# Design review: a minibinder for a Syntrophothermus TPR protein

## The starting interface

The target was a tetratricopeptide TPR_2 repeat protein from Syntrophothermus, and the starting design was a 63-residue helical minibinder. No affinity measurements support this account; every structure and outcome is a prediction.

Target sequence: MAGKKKLGMGLDLLLSSVQSSVNQPGGIVDWNRIQSVFDQARREDEAGNVFEAYYLYRLASDLVREKGPAITPEAKSLASQSLNNAAVILYEHGYTAQARRLLEKAVQVCPDNLTARDNLNSLLQGG

Starting binder: QYSKLSNEEKFKLFFELVKLAKEEGFEDLSENEILDLIMEAMRQGAYSVEEIREFIRKEKAEQ

Computed backbone of the complex, before any changes:
């Protein structure tokens, strides 16, 4: 039962922490964990582990969405950034329809995200 | 363990499993839940589409 080998750069720890935080009430603790997931996504992205980055970007966005009407502008921006970055990864790997869906969500979450809007417009013209 | 699959192979696996989940009655699982299950299967040592399919079938049957 215990003693499982590590998998990736602490993805097991992030997975366990995220699942536990879904049951926790605290907003400030949730925000710190959402930031940590996003920061890890960026590290995996920079390291070339883009599938792991894609997963973590999707997860960060999901954790923000689960907060409902209490979402701050900073949280909306982070979720939109995460969705945009996940979409870019998908586009670069040829999953254009899936990337479009994520970009639509990124714009919906934060209409002021000009990068997401520009990326979405580019896909709509080319695709 | 992840080193045995390229990034491209991981994405192909994920989207094949999303498609199969819809066809095989896993439609109540979101893409994120399917992604979580794939990541867990890889953590447990699954390296192929068939091994991960089997892991997911087992997890669904235990519900």
């Amino acid at each position: 039962m215990a003693g499982k080998k590590k998998l990736g750069m602490g993805l097991d720890l992030l997975l366990s922490s995220v699942q536990s935080s879904v049951n926790q009430p605290g907003g400030i603790v949730d925000w710190n964990r959402i930031q940590s997931v996003f920061d890890q996504a960026r590290r995996e992205d920079e390291a070339g582990n883009v599938f792991e980055a894609y997963y973590l970007y999707r997860l960060a966005s999901d954790l923000v969405r689960e907060k409902g009407p209490a979402i701050t502008p900073e949280a909306k921006s982070l979720a939109s950034q995460s969705l945009n970055n996940a979409a870019v990864i998908l586009y670069e790997h040829g999953y254009t329809a899936q990337a479009r869906r994520l970009l639509e969500k990124a714009v919906q979450v934060c209409p002021d995200n000009l990068t997401a809007r520009d990326n979405l417009n580019s896909l709509l013209q080319g695709g | 363990q992840y080193s045995k699959l390229s990034n491209e192979e991981k994405f192909k696996l994920f989207f094949e499993l999303v498609k199969l989940a819809k066809e095989e009655g896993f439609e109540d699982l979101s893409e994120n839940e399917i992604l979580d299950l794939i990541m867990e299967a890889m953590r447990q040592g699954a390296y192929s589409v068939e091994e991960i399919r089997e892991f997911i079938r087992k997890e669904k049957a235990e519900q």

On binder helix 1, Phe11 sat among target Val50, Phe51, Tyr54, Ile89, Leu90, His93 and Tyr95. It was flanked by Phe14, against target Phe51 and Tyr54, and Phe15, against target Leu90, Tyr95 and Gln98. Binder Asn7 hydrogen-bonded to the target's Gly48 backbone, and binder Lys10 formed a salt bridge with target Glu52.

Helix 2 laid Leu35 and Met39 against target Tyr55, while its Glu31 and Asn32 met target Arg58. Each round made replacements in the current lead, initially this design, and was judged against it.

## Helix 1 and the hydrophobic patch

Round 1 tried Phe14Leu/Phe15Leu, and the modelled interface deteriorated sharply. No reliable pose emerged. Leucine keeps the hydrophobic character but lacks the broad rings that had covered target Phe51, Tyr54 and Tyr95, a plausible loss that could not be assigned to either position.

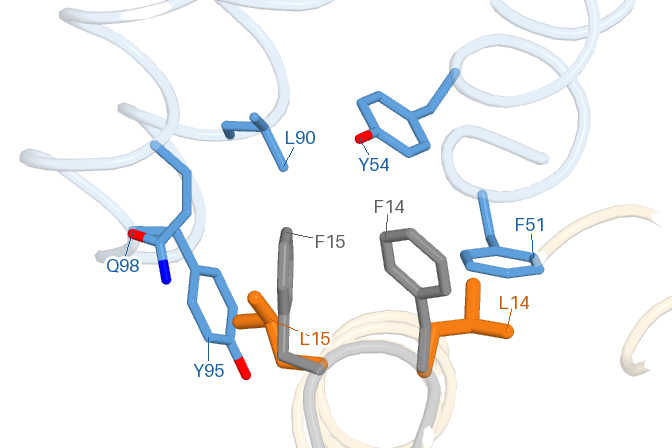
Phe14Leu/Phe15Leu laid onto the earlier pose near target Phe51, Tyr54 and Tyr95, with old side chains gray, new ones orange and target residues blue. These views use one predicted model apiece and draw its polar contacts as dashes; the discussion ignores those that don't recur across predictions.

With Phe11Met/Met42Thr in round 2, the modelled interface also deteriorated greatly, leaving the binder's placement uncertain. Binder Met42 had made no consistent contact, so suspicion fell on exchanging the enclosed Phe11 ring for a flexible chain, although neither replacement was tested alone.

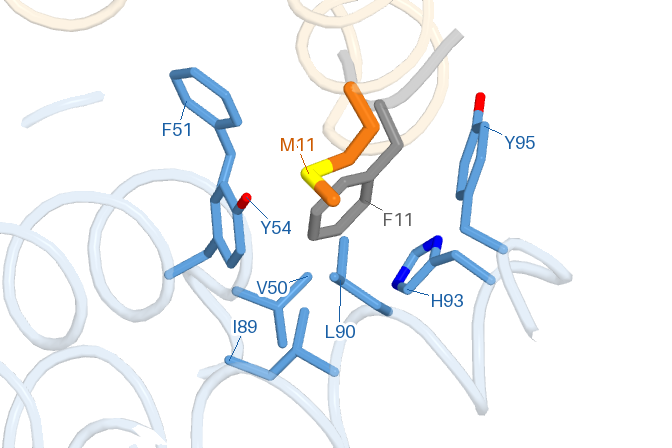
Phe11Met among target Val50, Phe51, Tyr54, Leu90 and Tyr95.

Round 3, Glu8Arg/Phe15Tyr, left the modelled interface essentially unchanged. Binder Tyr15 kept the packing on target Leu90, Tyr95 and Gln98, suggesting room for a hydroxyl. Binder Glu8 had grazed target Tyr95, whereas arginine rested on His93. Neither replacement was kept.

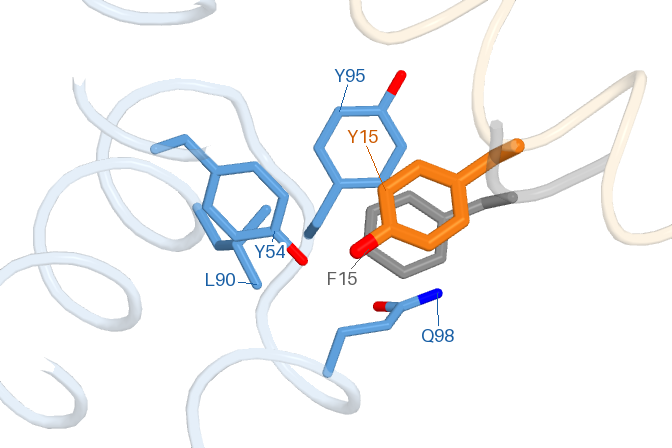
Phe15Tyr beside target Leu90, Tyr95 and Gln98.

Phe11Trp/Leu35Ser followed in round 4 and brought a severe deterioration, with no dependable pose. Tryptophan may have been too bulky for the Phe11 pocket, while serine offered little to replace leucine's packing on target Tyr55.

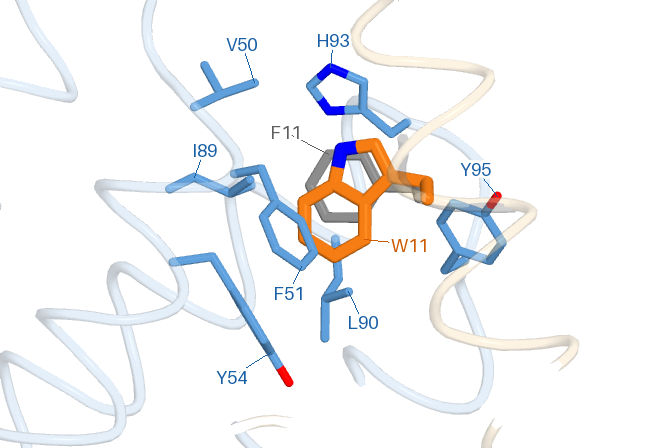
Phe11Trp among target Phe51, Tyr54, Ile89, Leu90 and His93.

In round 5, Phe11Tyr alone made the modelled interface deteriorate drastically. One added hydroxyl was enough to leave the pose unresolved. The pocket, lined partly by target Ile89 and Leu90, probably lacked the space or the hydrogen-bonding partner that the group needed.

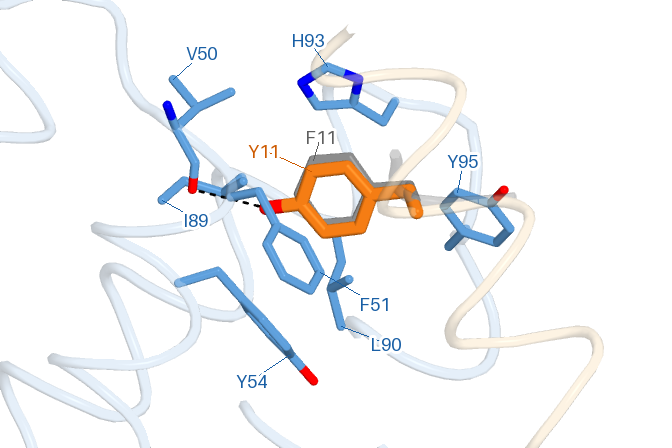
Phe11Tyr among target Phe51, Tyr54, Ile89, Leu90 and Tyr95.

Round 6 introduced Asn7His, and the modelled interface deteriorated. Histidine still packed on target Val50 but lost the hydrogen bond to the Gly48 backbone. Asparagine's compact amide apparently suited this target loop better than a ring did.

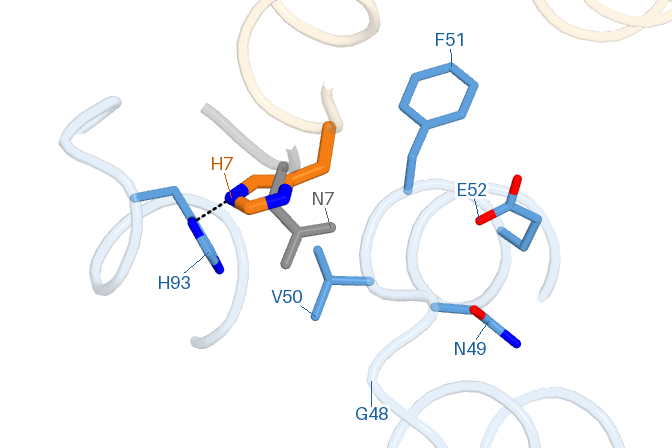
Asn7His near target Gly48, Asn49 and Val50.

Under Phe11Val/Phe15Lys in round 7, the modelled interface deteriorated heavily and no convincing pose remained. Valine would probably underfill the pocket, and lysine would put a charge where a ring had covered target Leu90 and Tyr95. The starting design remained the current lead.

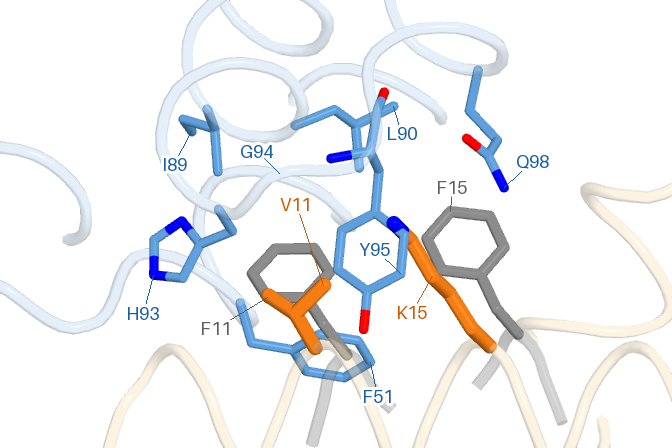
Phe11Val/Phe15Lys laid onto the earlier pose near target Phe51, Leu90, Tyr95 and Gln98.

## Helix 2 near target Arg58

Round 8 made the replacement Ile34Leu, and the modelled interface improved. Neither side chain touched the target consistently, but the pose shifted. Binder Asn7 gained a hydrogen bond to the target's Val50 backbone, while binder Glu31 lost its salt bridge with target Arg58 and binder Asn32 stopped packing on target Asp62.

Leucine generally suits helices better than the beta-branched isoleucine and may have altered the binder's internal packing, though the contacts alone did not explain the gain. This became the current lead, with binder Leu35 now against target Arg58 and binder Tyr2 hydrogen-bonded to target Glu52.

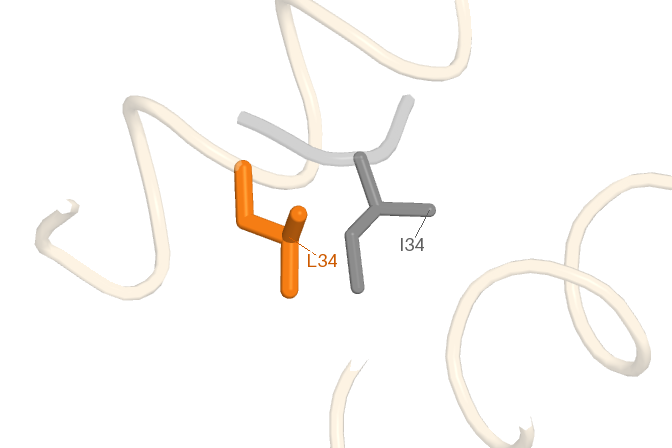
Ile34Leu, with no target residue close enough to be drawn.

After Leu35Ile in round 9, the modelled interface held about level. The pose moved, and isoleucine only brushed target Arg58 where leucine had packed against it, so that contact seemed to matter little. Leu35 was retained.

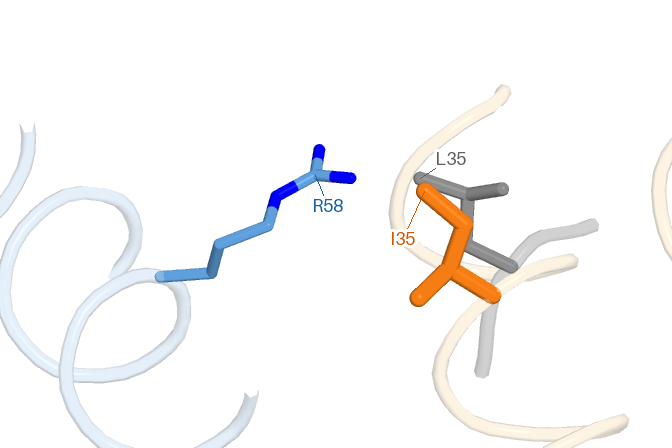
Leu35Ile beside target Arg58.

Asn32Asp, in round 10, caused the modelled interface to deteriorate. Asparagine had only grazed target Arg58 and Asp62. Aspartate formed a salt bridge with the former but brought its negative charge close to the latter, and in this pose the repulsion may have outweighed the attraction.

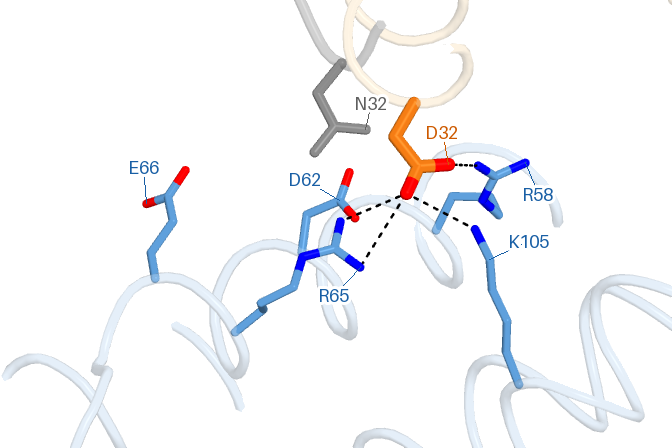
Asn32Asp near target Arg58, Asp62 and Arg65.

## Around target Phe51 and Tyr95

Round 11 combined Lys12Leu/Phe14Leu, and the modelled interface deteriorated. Binder residue 12 lost its backbone hydrogen bond to target Tyr95, while Leu14 packed on target Phe51 and Tyr54, where the current lead's phenylalanine met only Phe51.

The shifted pose restored several helix 2 contacts but broke the hydrogen bonds from binder Tyr2 and Asn7 to target Glu52 and Val50. Those losses may have cost more than the extra packing returned.

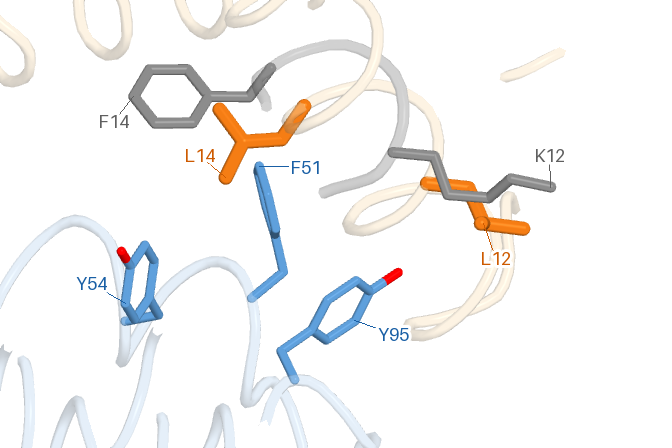
Lys12Leu/Phe14Leu near target Phe51, Tyr54 and Tyr95.

A steep deterioration followed Tyr2Arg/Phe11Gln in round 12, and the binder could not be placed reliably. Tyrosine had hydrogen-bonded to target Glu52, which arginine could in principle also engage. A polar amide in the hydrophobic Phe11 pocket was the likelier problem.

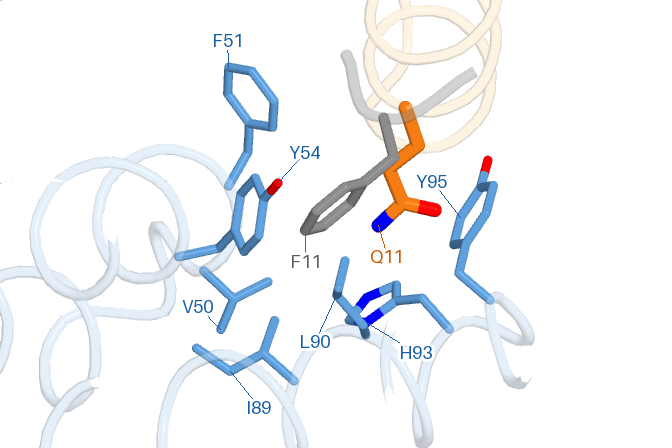
Phe11Gln laid onto the earlier pose among target Val50, Phe51, Leu90 and Tyr95.

Round 13 tested Phe14Asp/Leu35His, and the modelled interface deteriorated badly, yielding no trustworthy pose. Aspartate would put a charge against target Phe51, and histidine changed the side chain that had packed on target Arg58. Either could have contributed.

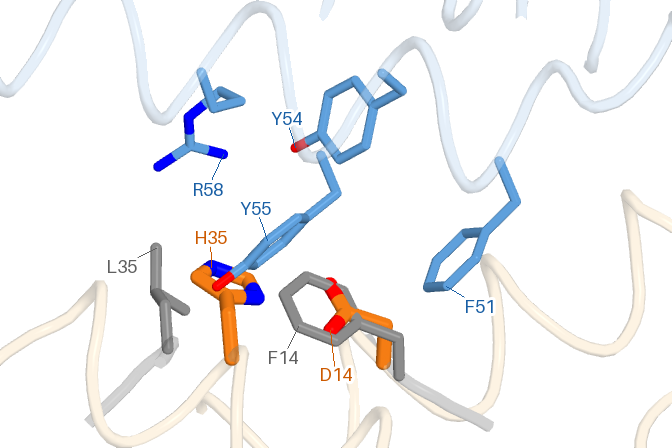
Phe14Asp/Leu35His near target Phe51, Tyr54, Tyr55 and Arg58.

For Phe11His/Arg43Ala in round 14, the deterioration was again large, with no settled pose. Histidine is smaller and more polar than phenylalanine and probably fitted the pocket poorly, while alanine removed the long chain that had packed on target Leu7.

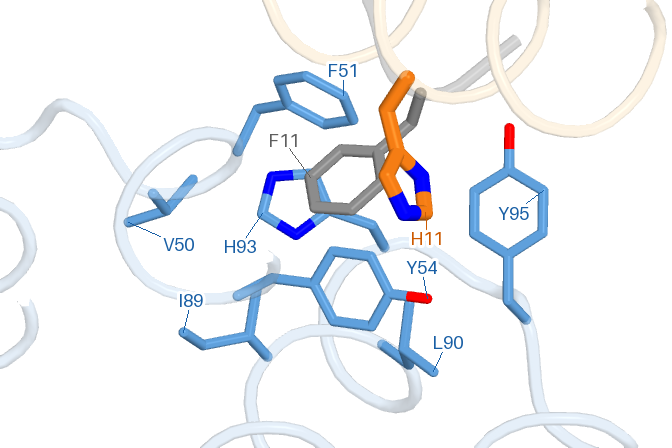
Phe11His laid onto the earlier pose among target Phe51, Tyr54, Leu90 and His93.

## The Tyr55 flank and the binder's outer positions

Round 15 brought Met39Ile/Arg43Ala, and the modelled interface deteriorated. Isoleucine kept methionine's contacts with target Phe51 and Tyr55, but alanine scarcely reached target Leu7. Binder Glu31 regained its salt bridge with target Arg58, and binder Leu35 and Asp36 packed on target Tyr55. These gains apparently did not offset the reduced Leu7 contact and the lost hydrogen bond between binder Lys12 and target Tyr95.

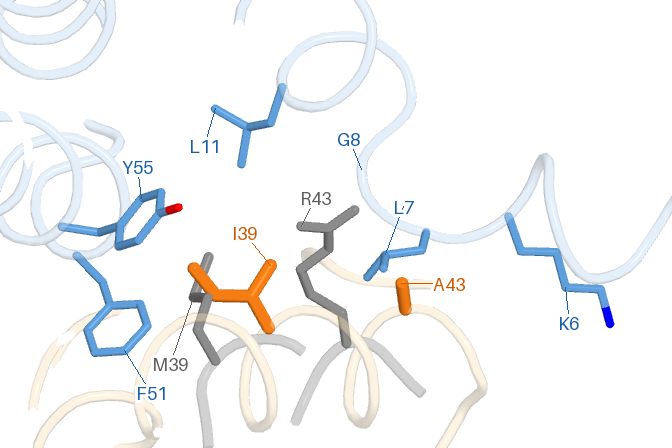
Met39Ile/Arg43Ala near target Leu7, Phe51 and Tyr55, with the old binder laid onto the new pose.

With Asn32Asp/Met39Ala in round 16, the modelled interface improved. Alanine kept contact with target Tyr55 but released Phe51, and the pose shifted. Where asparagine had made only glancing contact, binder Asp32 formed salt bridges with target Arg58, Arg65 and Lys105, plus a backbone hydrogen bond to Arg58. Binder Arg43 gained a hydrogen bond to target Tyr55.

There were costs: binder Lys12 and Asp36 lost hydrogen bonds, binder Asp32 and Asp36 lay near target Asp62, and binder Glu33 approached target Glu66. Since Asn32Asp alone had hurt the same lead, shrinking residue 39 probably let the aspartate reach more of the basic patch. Met39Ala was never tested alone, and both replacements entered the current lead.

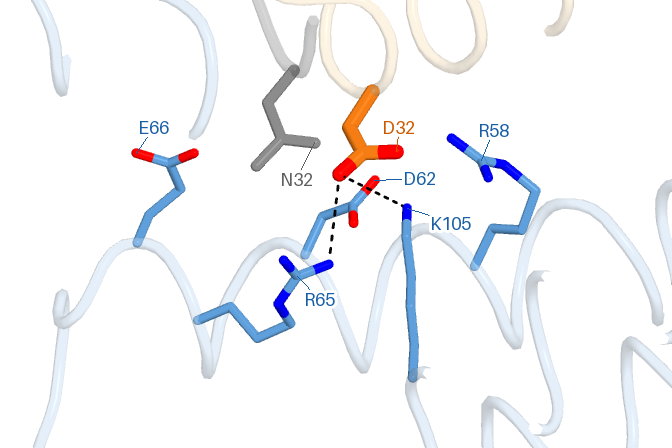
Asn32Asp near target Arg58, Asp62, Arg65 and Lys105.

Round 17 applied Tyr47Thr/Lys58Arg to the binder, and the modelled interface improved. Neither position, one in a loop and the other in helix 3, contacted the target steadily before or after. Binder Arg43 even lost its hydrogen bond and packing with target Tyr55, so the contacts left the gain unexplained. Both replacements were kept.

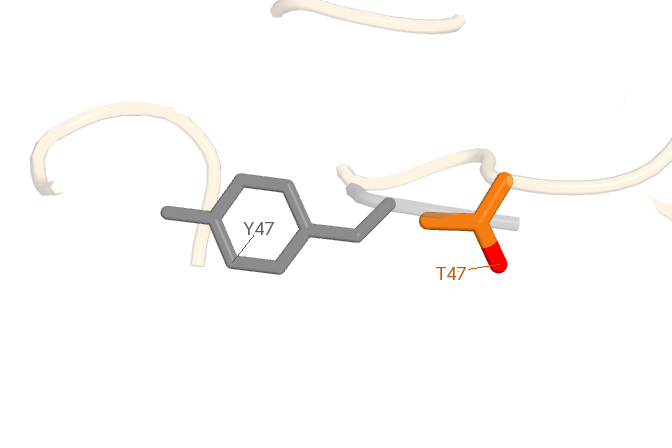
Tyr47Thr, with no target residue close enough to be drawn.

## What this target wants

The best design carried Asn32Asp/Ile34Leu/Met39Ala/Tyr47Thr/Lys58Arg. Its modelled interface was confidently placed and greatly improved over the start.

Final binder: QYSKLSNEEKFKLFFELVKLAKEEGFEDLSEDELLDLIAEAMRQGATSVEEIREFIRREKAEQ

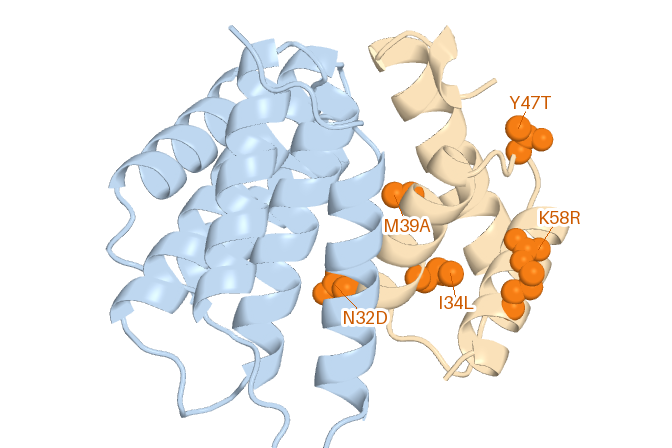
The final complex, with the target pale blue, the binder pale orange and side chains that differ from the start as orange spheres.

The predictions favored phenylalanine at binder position 11 above all. Every variant that replaced it lost a reliable pose, although only tyrosine was tested alone. They also favored Phe14 against target Phe51 and Tyr54, and an aromatic ring at position 15, where tyrosine appeared tolerable. Variants with leucine or a charge at either position fared worse, always alongside other replacements.

At the edge, the models favored Asn7 for bonding to the target's Gly48 and Val50 backbone, and retained binder Tyr2 and Lys10 beside target Glu52. On helix 2, they favored Leu34 behind the interface and an acidic residue 32 facing target Arg58 and Arg65, paired with a small residue 39. They argued against adding that charge alone beside target Asp62, and against reading extra contacts as proof of a better design.